# A nanobody against the acidic helix and neighboring loop of a DUF5615 protein

A glutamate projecting from a helix marked the center of this site on the DUF5615 domain-containing protein of a Thermoproteota archaeon. Other acidic residues lay beside it, and a nearby loop presented an arginine, a methionine and accessible backbone.

Target sequence: MKVLTVGDLGIRGADDEEVLEAAAGLRVPLLSLDVKDFSRLHVSWLNGRMAHFGIILVSTKSLRILGPGGVAARVVEVLGWYRGQTGWVHYV

Starting nanobody: QVQLQESGGGLVQAGGSLRLSCAVSGITFGYYRVYWYRQAPGKQRELVAIITNKDRTIYADSAKGRFTISRDNTKNTVYLQMDNLKPEDTAVYYCNANYDFGHYWGQGTQVTVSS

The predicted pose of the binder on its target:
């Protein structure tokens, strides 16, 4: 099971919508620390009746508490929970 | 029912050009995104290009500078202009529409680039 991060795209300088479009085009969930902007994009996509393949949003608080390893473990769990589903957002 | 039909594939020599079309029917309003994918024998399907509902375009690295995606809303058709074709571009090309909370696929069109 694969997830896309901003660095994985090879599209440096891309805006957040371009990143989400690329993840949807690759048919994978998107992982980001940019909770505010991607929460807003999710609502925009809902209003436009658009489907993505999932967004995992990690707050800086969660990253601080769990550490990178703890976040990675949680991401694996979330990917298992939503496997095959579209349009979901999960906050870590 | 949303339906997509690709056309314009064929055999072309390296360095040549082709224009693929993706005709979209069953759309009741013009809010949709189209993705072009390709799949070569024995390989995974890969993204080639995206045109958004705001006509912004995004290209995979393999397509950048050689391929151009565009849309004619009066015909509900999306095009993939492919220039300077290489044998590695040989694949079945598929279009996909992101519309009304769904993703809809065409049947694919074969592109074969000979050296």
């Amino acid at each position: 099971m694969k997830v896309l991060t901003v660095g994985d795209l090879g599209i440096r300088g891309a805006d957040d919508e371009e990143v989400l479009e690329a993840a949807a085009g690759l048919r994978v969930p998107l992982l980001s620390l940019d909770v505010k902007d991607f929460s807003r994009l999710h609502v925009s996509w809902l209003n436009g009746r658009m489907a993505h393949f999932g967004i995992i949003l990690v707050s800086t608080k969660s990253l601080r508490i769990l550490g990178p390893g703890g976040v990675a473990a949680r991401v694996v769990e979330v990917l298992g929970w939503y496997r095959g589903q579209t349009g979901w957002v999960h906050y870590v | 029912q949303v339906q997509l039909q690709e056309s314009g594939g064929g055999l072309v020599q390296a360095g040549g050009s082709l224009r693929l079309s993706c005709a979209v029917s069953g759309i009741t309003f013009g809010y949709y995104r189209v993705y072009w994918y390709r799949q070569a024998p024995g390989k995974q399907r890969e993204l080639v290009a995206i045109i958004t509902n705001k006509d912004r375009t995004i290209y995979a690295d393999s397509a950048k500078g050689r391929f151009t995606i565009s849309r004619d809303n009066t015909k509900n058709t999306v095009y993939l202009q492919m220039d300077n074709l290489k044998p590695e571009d040989t694949a079945v090309y598929y279009c996909n529409a992101n519309y009304d909370f769904g993703h809809y696929w065409g049947q694919g069109t074969q592109v074969t680039v000979s050296s």

Numbering is sequential along each chain, with no antibody scheme. All structures here were predicted and all outcomes computed from their interfaces, not measured.

In the starting model, the nanobody's CDR1 and CDR2 surrounded that glutamate, target Glu21, while its framework rested on target Gly25, Leu26 and Arg27. CDR3 ran along the target loop from Arg49 to Phe53. Each round was built on and compared with the reference, meaning the best design up to that point.

## CDR1 between the helix and the loop

Round 1 combined R33K and F101Y. Binder Arg33 had formed salt bridges with target Glu17 and Glu21 and lain against Trp45 and Met50, while binder Phe101 had rested on target Leu46 and Arg49, sharing a backbone hydrogen bond with the latter. The ranking hardly moved, and the reference stood. In a shifted pose, Lys33 kept the salt bridges but leaned on target Glu18, and Tyr101 met target Ser44, Trp45, Gly48 and Met50. The framework lost its hold on target Gly25, so gains and losses may have cancelled.

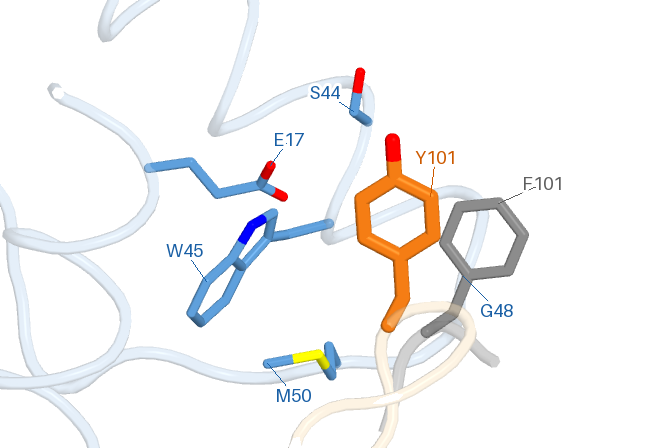
F101Y near target Ser44, Trp45, Gly48 and Met50, with the old binder laid onto the new pose, the old side chain gray, the new one orange and target residues blue. Each close-up shows one of several predicted models, with close polar atoms joined by dashes; the text counts only contacts that most of the models share.

Round 2 made R33K alone, again replacing the arginine that reached from the target's glutamates to Trp45 and Met50. It ranked worse. No reliable pose emerged to explain why, but the comparison suggested that Tyr101 had offset a cost of the lysine in round 1.

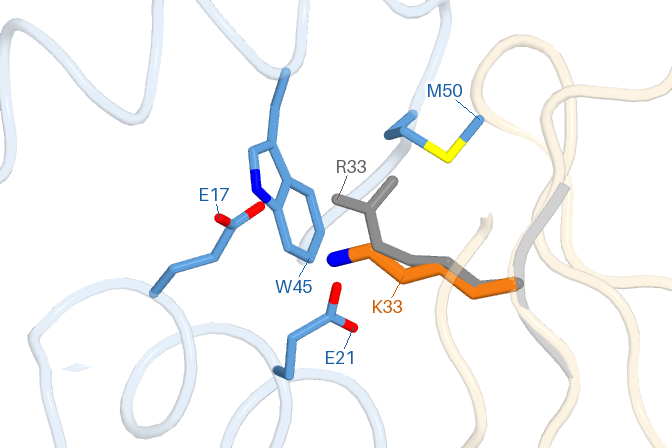
R33K laid onto the earlier design's pose, with target Glu17, Glu21, Trp45 and Met50.

In round 3, R33S exchanged the same long, salt-bridging arginine for a short polar residue. The modelled interface improved greatly, and this became the reference. Ser33 hydrogen-bonded to target Glu21, binder Asn53 settled against target Met50, and binder Lys54 against target Glu17. Removing bulk probably let CDR2 fit more closely, which could outweigh even well-matched charges.

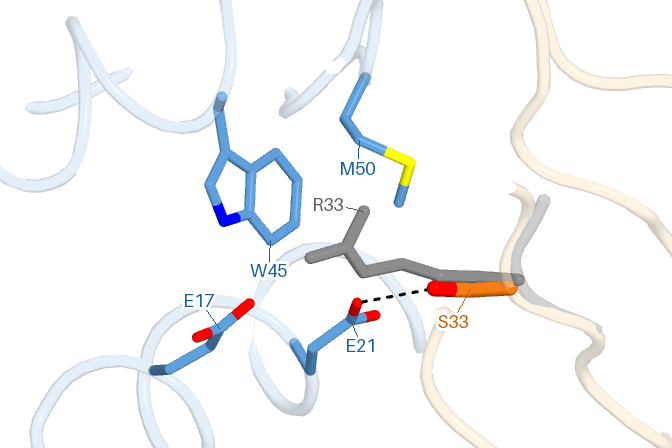
R33S with target Glu17, Glu21, Trp45 and Met50.

## CDR2 along the acidic helix

Round 4 tried K54A, trimming the lysine that lay against target Glu17 and paired with its charge. The result was a predicted loss. Ala54 had no lasting contact, and binder Asn53 left target Met50. The lysine seemed to help hold this turn of CDR2 against the target.

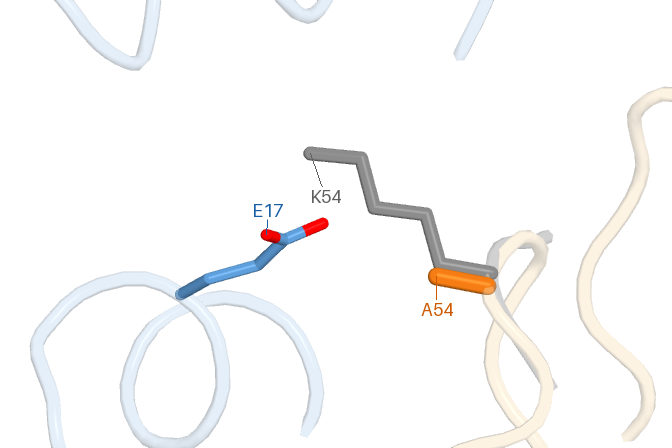
K54A beside target Glu17.

Y32T and I58H came together in round 5. Binder Tyr32 had made no consistent contact, whereas Ile58 had rested on target Glu18. The pair came out far behind in the prediction. His58 still met Glu18 and Thr32 stayed clear of the target, but binder Phe29 lost target Arg49 and binder Asn53 lost target Met50. Tyr32 may have supported the binder's loops, although the histidine could also have been responsible.

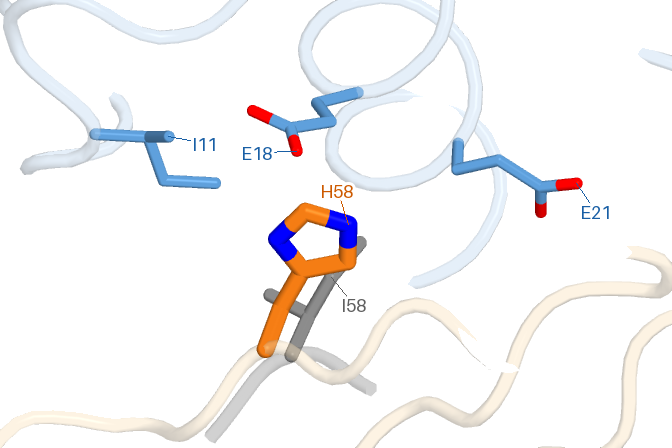
I58H with target Ile11, Glu18 and Glu21.

## The Arg49 loop and the surroundings of Glu21

Round 6 replaced CDR3 aromatics through Y99N and F101Q. Tyr99 had only grazed target Arg49, while Phe101 had covered target Leu46 and Arg49 and bonded to the Arg49 backbone. The modelled interface deteriorated sharply. The nanobody adopted a different pose, with both new amides merely brushing the region around target Gly48. Aromatic surface probably helped seat CDR3, though neither edit was tested alone.

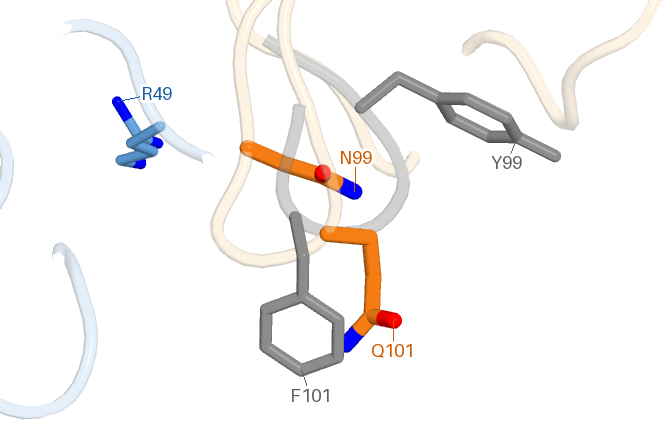
F101Q and Y99N near target Arg49, with the old binder laid onto the new pose.

With S33V, round 7 removed the hydroxyl that bonded to target Glu21. This was computed to be strongly unfavorable. Val33 pressed against target Glu21 and Met50 without a hydrogen bond, and binder Lys54 no longer lay against target Glu17. A branched, nonpolar group likely covered the carboxylate while offering it no polar partner.

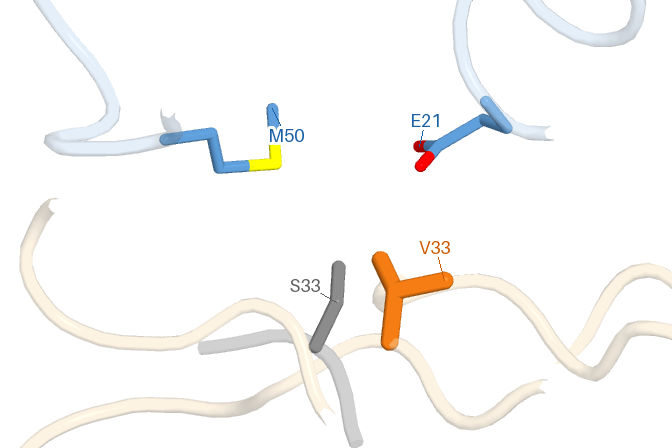
S33V with target Glu21 and Met50.

Round 8 made N98D, at an asparagine that touched target Met50 and hydrogen-bonded to the backbone of Ala51. A large predicted loss followed. No dependable pose was found, so any explanation rested on chemistry: aspartate has nearly the same shape, but its side chain cannot donate a hydrogen bond and carries a charge that is costly to bury.

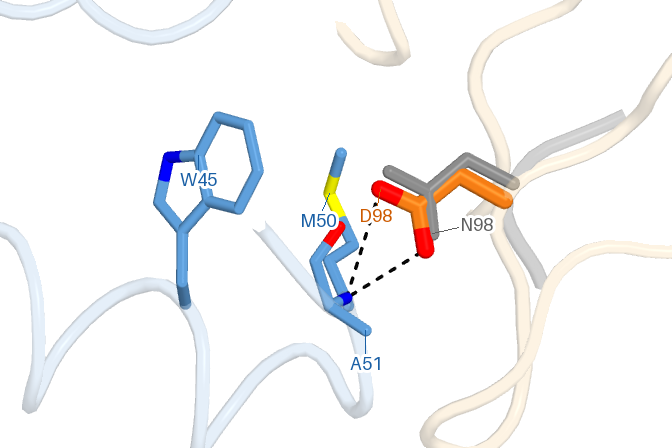
N98D with target Trp45, Met50 and Ala51.

Round 9 paired I50Q with D100H. Binder Ile50 had lightly touched target Glu21, Ala22 and Gly25, and binder Asp100 had held target Arg49 through a salt bridge and a backbone hydrogen bond. The variant ranked far worse. Gln50 bonded to the Glu21 backbone, and His100 lay against Arg49, keeping the backbone bond but not the salt bridge. Binder Phe29 also left Arg49. The missing charge pair was a plausible cause, inseparable here from the added glutamine.

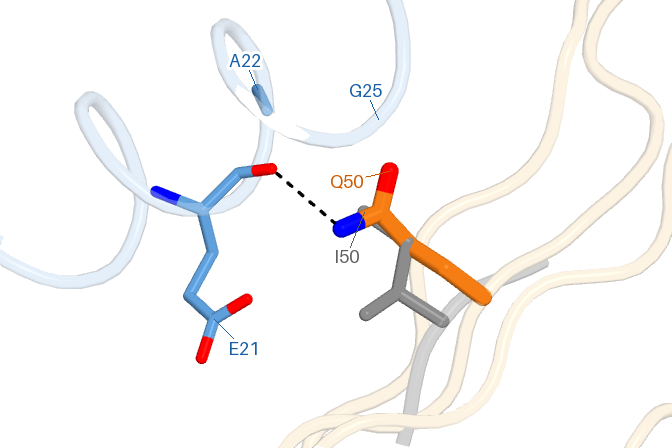
I50Q with target Glu21, Ala22 and Gly25.

In round 10, K54Y and D100T replaced the salt-bridge partners of target Glu17 and Arg49, respectively. The design fell far behind in the prediction. It could not be placed on the target with confidence, perhaps because charge pairing had been removed at both the helix and the loop.

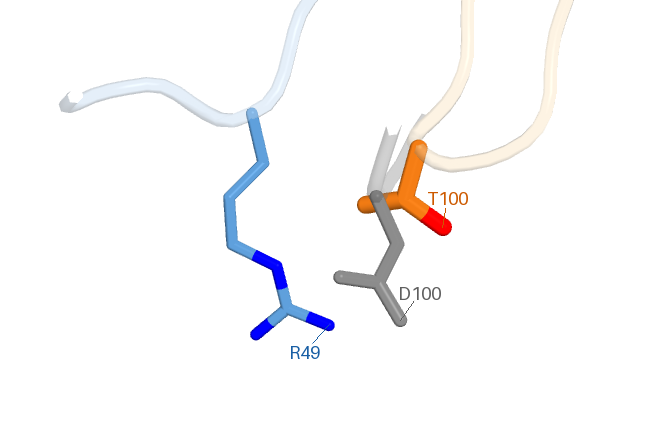
D100T beside target Arg49.

Round 11 combined S33H and D100G, changing the serine bonded to target Glu21 and the aspartate paired with target Arg49. Together they were computed to be highly unfavorable. The pose was again uncertain and gave no contacts to interpret. Histidine may have crowded Glu21, while glycine removed a charge and may have loosened CDR3.

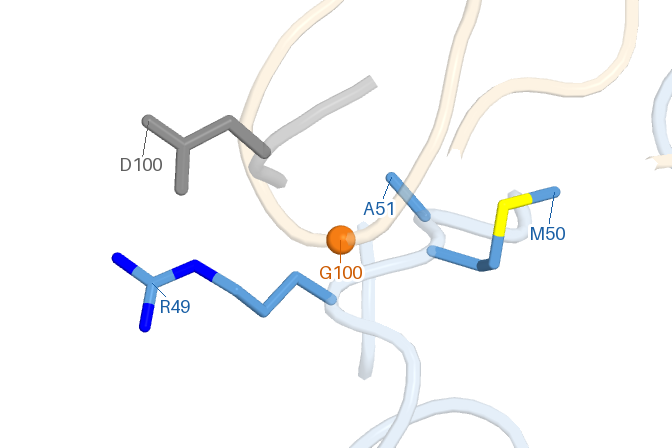
D100G laid onto the earlier design's pose, with target Arg49, Met50 and Ala51.

## Around target Met50, Ala51 and Phe53

Round 12 introduced N53D and H103F. Binder Asn53 had touched target Met50, and binder His103 had bonded to the backbone of target Ala51 while leaning on target Phe53. This brought a predicted gain, and both edits joined Ser33 in the reference. Phe103 gave up the hydrogen bond and lay against both Ala51 and Phe53, whereas Asp53 sat near the like charge of target Glu17. Better nonpolar packing seemed the likelier source of the gain, although neither edit was isolated.

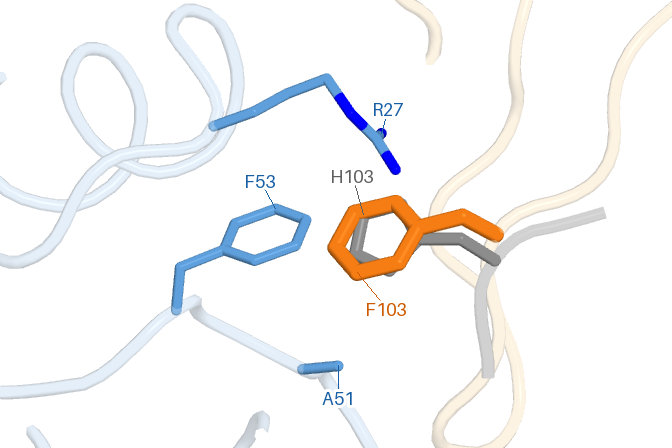
H103F with target Arg27, Ala51 and Phe53.

N98V and D100S followed in round 13. Asn98 had contacted target Met50 and Ala51, bonding to the latter's backbone, and Asp100 had held target Arg49. The modelled interface deteriorated severely. In a different pose, Val98 just reached target Glu21 and Ser100 found no stable partner. The original polar pair probably kept CDR3 aligned with the target loop.

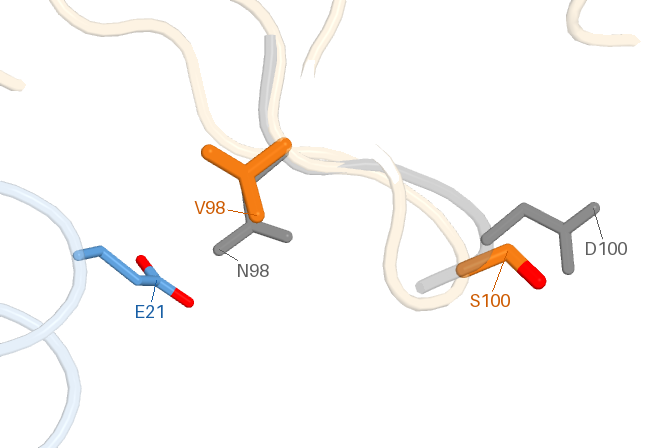
N98V and D100S with target Glu21, the old binder laid onto the new pose.

Round 14 tried S33A with I50F, where the serine had bonded to target Glu21 and the isoleucine had skimmed the same helix. The predicted loss was large. Phe50 made fuller contact with target Glu21 and Ala22, and binder Tyr35 gained a bond to the Glu21 backbone, but Ala33 scarcely reached the target. The lost hydroxyl, the bulky ring or both may have outweighed the added contacts.

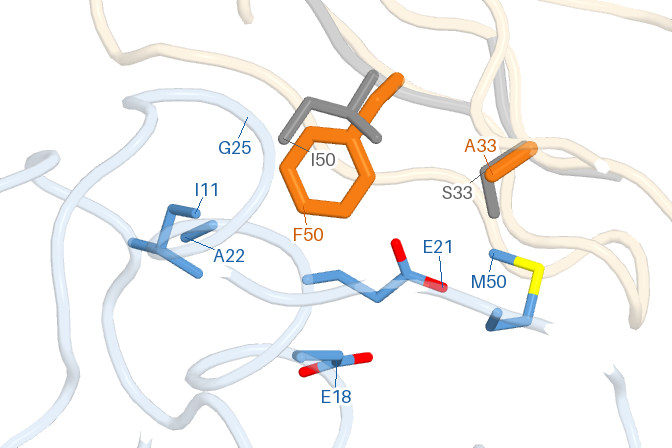
I50F and S33A with target Glu18, Glu21, Ala22, Gly25 and Met50.

Round 15 joined S33H to D53L, replacing the serine at target Glu21 and the aspartate near target Glu17. It ranked far worse than the reference. His33 lay against target Glu21, Trp45 and Met50, much as arginine had, but made no hydrogen bond, and Leu53 only brushed the glutamates. Any relief of charge repulsion was possibly overwhelmed by renewed bulk at position 33.

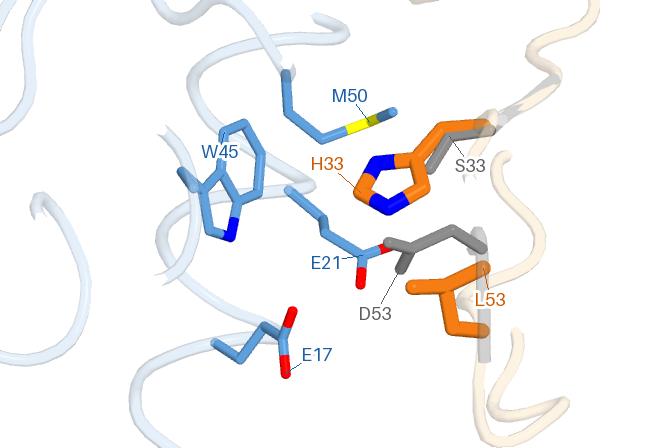
S33H and D53L with target Glu17, Glu21, Trp45 and Met50.

## The margins of the interface

In round 16, Y31W enlarged a CDR1 residue that had no persistent target contact. The prediction was essentially unchanged, and the edit was not kept. Trp31 did not engage the target either, so its extra surface presumably went unused.

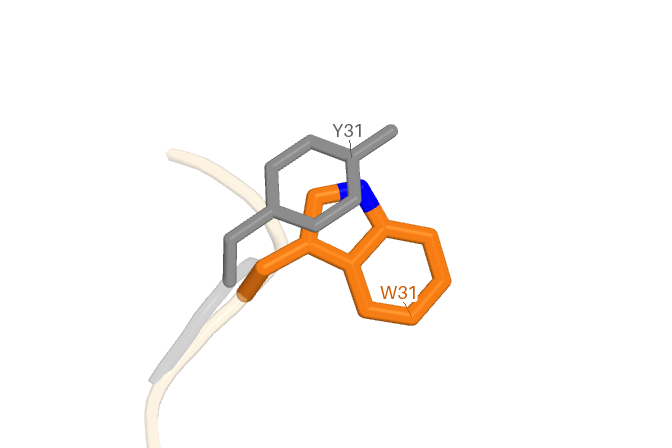
Y31W, with no target residue near enough to be drawn.

Round 17 made F103Y, adding a hydroxyl to the ring that rested on target Ala51 and Phe53. The edit was computed to be unfavorable. Tyr103 kept those contacts and bonded to the Ala51 backbone, and binder Asp53 reached target Met50, but binder Asn98 lost its packing against Ala51. Accommodating the hydroxyl may have cost more than the bond returned, consistent with histidine having made a similar bond in a lower-ranked design.

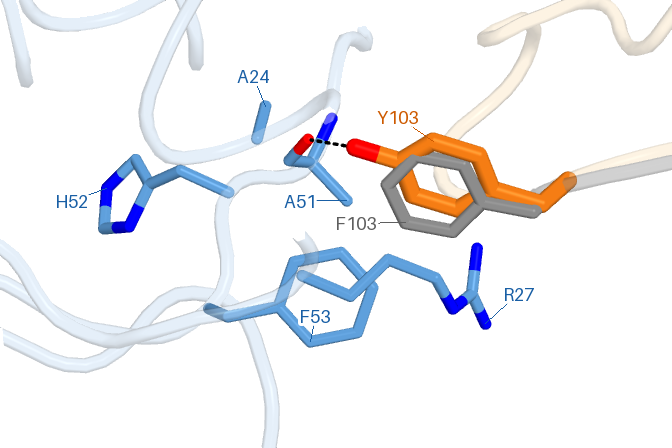
F103Y with target Ala24, Arg27, Ala51, His52 and Phe53.

Round 18 combined D53P and R56K. Binder Asp53 had sat near target Glu17, and binder Arg56 had formed salt bridges with target Asp15 and Glu18. The variant came out ahead in the prediction and became the reference. Lys56 preserved those bridges, Pro53 rested on target Met50, and binder Tyr31 now reached target Gly48 and Met50. Trading a repulsive charge for nonpolar contact was a reasonable explanation, though the lysine may have contributed.

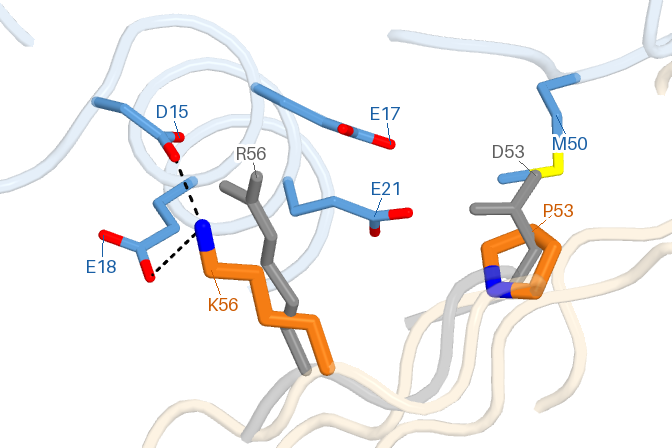
R56K and D53P with target Asp15, Glu17, Glu18, Glu21 and Met50.

Round 19 tried G102F, at a CDR3 glycine without a regular target contact. It ranked about level with the reference and was not carried forward. Phe102 only grazed target Ala51, apparently too lightly to matter.

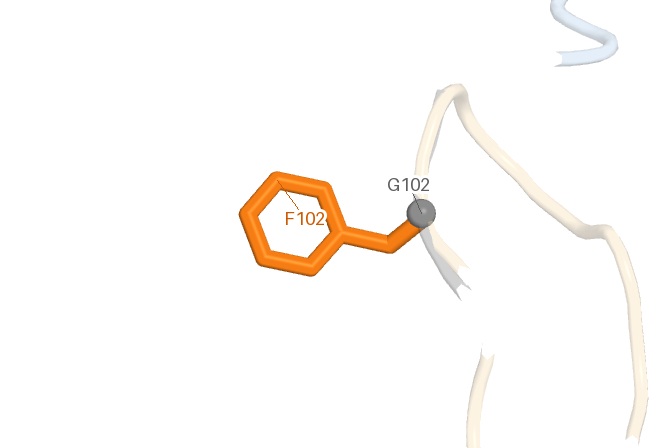
G102F, with no target residue close enough to show.

## The interface as a whole

The best design overall came from round 18. It carried R33S, N53P, R56K and H103F, ranked far better than the start and had a confidently predicted interface.

Final sequence: QVQLQESGGGLVQAGGSLRLSCAVSGITFGYYSVYWYRQAPGKQRELVAIITPKDKTIYADSAKGRFTISRDNTKNTVYLQMDNLKPEDTAVYYCNANYDFGFYWGQGTQVTVSS

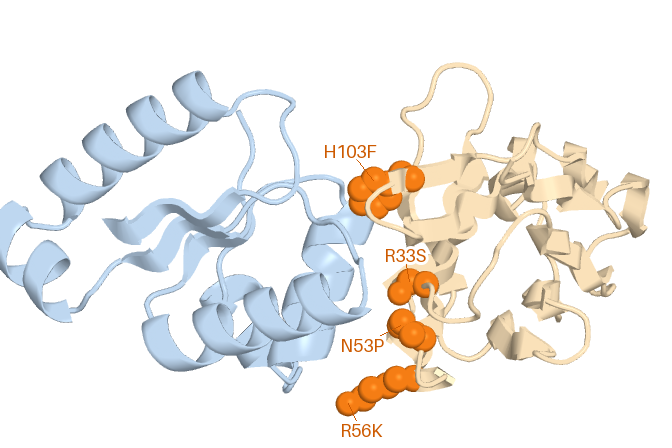
The whole final complex, with the target pale blue, the binder pale orange and side chains that differ from the start as orange spheres.

At target Glu21, the predictions favored a small hydrogen-bonding side chain at binder position 33, alongside Tyr35. Serine beat arginine and valine directly, and designs with histidine or alanine there fell far behind, though they carried other edits too. Around it, the predictions favored a positive charge at binder position 56 facing target Asp15 and Glu18, proline at 53 against target Met50, and retention of isoleucine at 50 and 58, all on the evidence of paired edits. Binder Lys54 outranked alanine, although it was not among the final model's steady contacts.

Along the target loop, the favored binder had an amide at 98 for the backbone of target Ala51, an aspartate at 100 for target Arg49, and an aromatic ring at 101, though the latter two were never changed alone. At 103, phenylalanine suited target Ala51 and Phe53 better than tyrosine did. Framework Tyr37, Leu47 and Trp105 covered target Gly25 to Arg27 and went untested. The predictions argued against crowding target Glu21, stripping CDR3 of its polar anchors, or assuming that an extra hydrogen bond or a larger ring would improve the fit.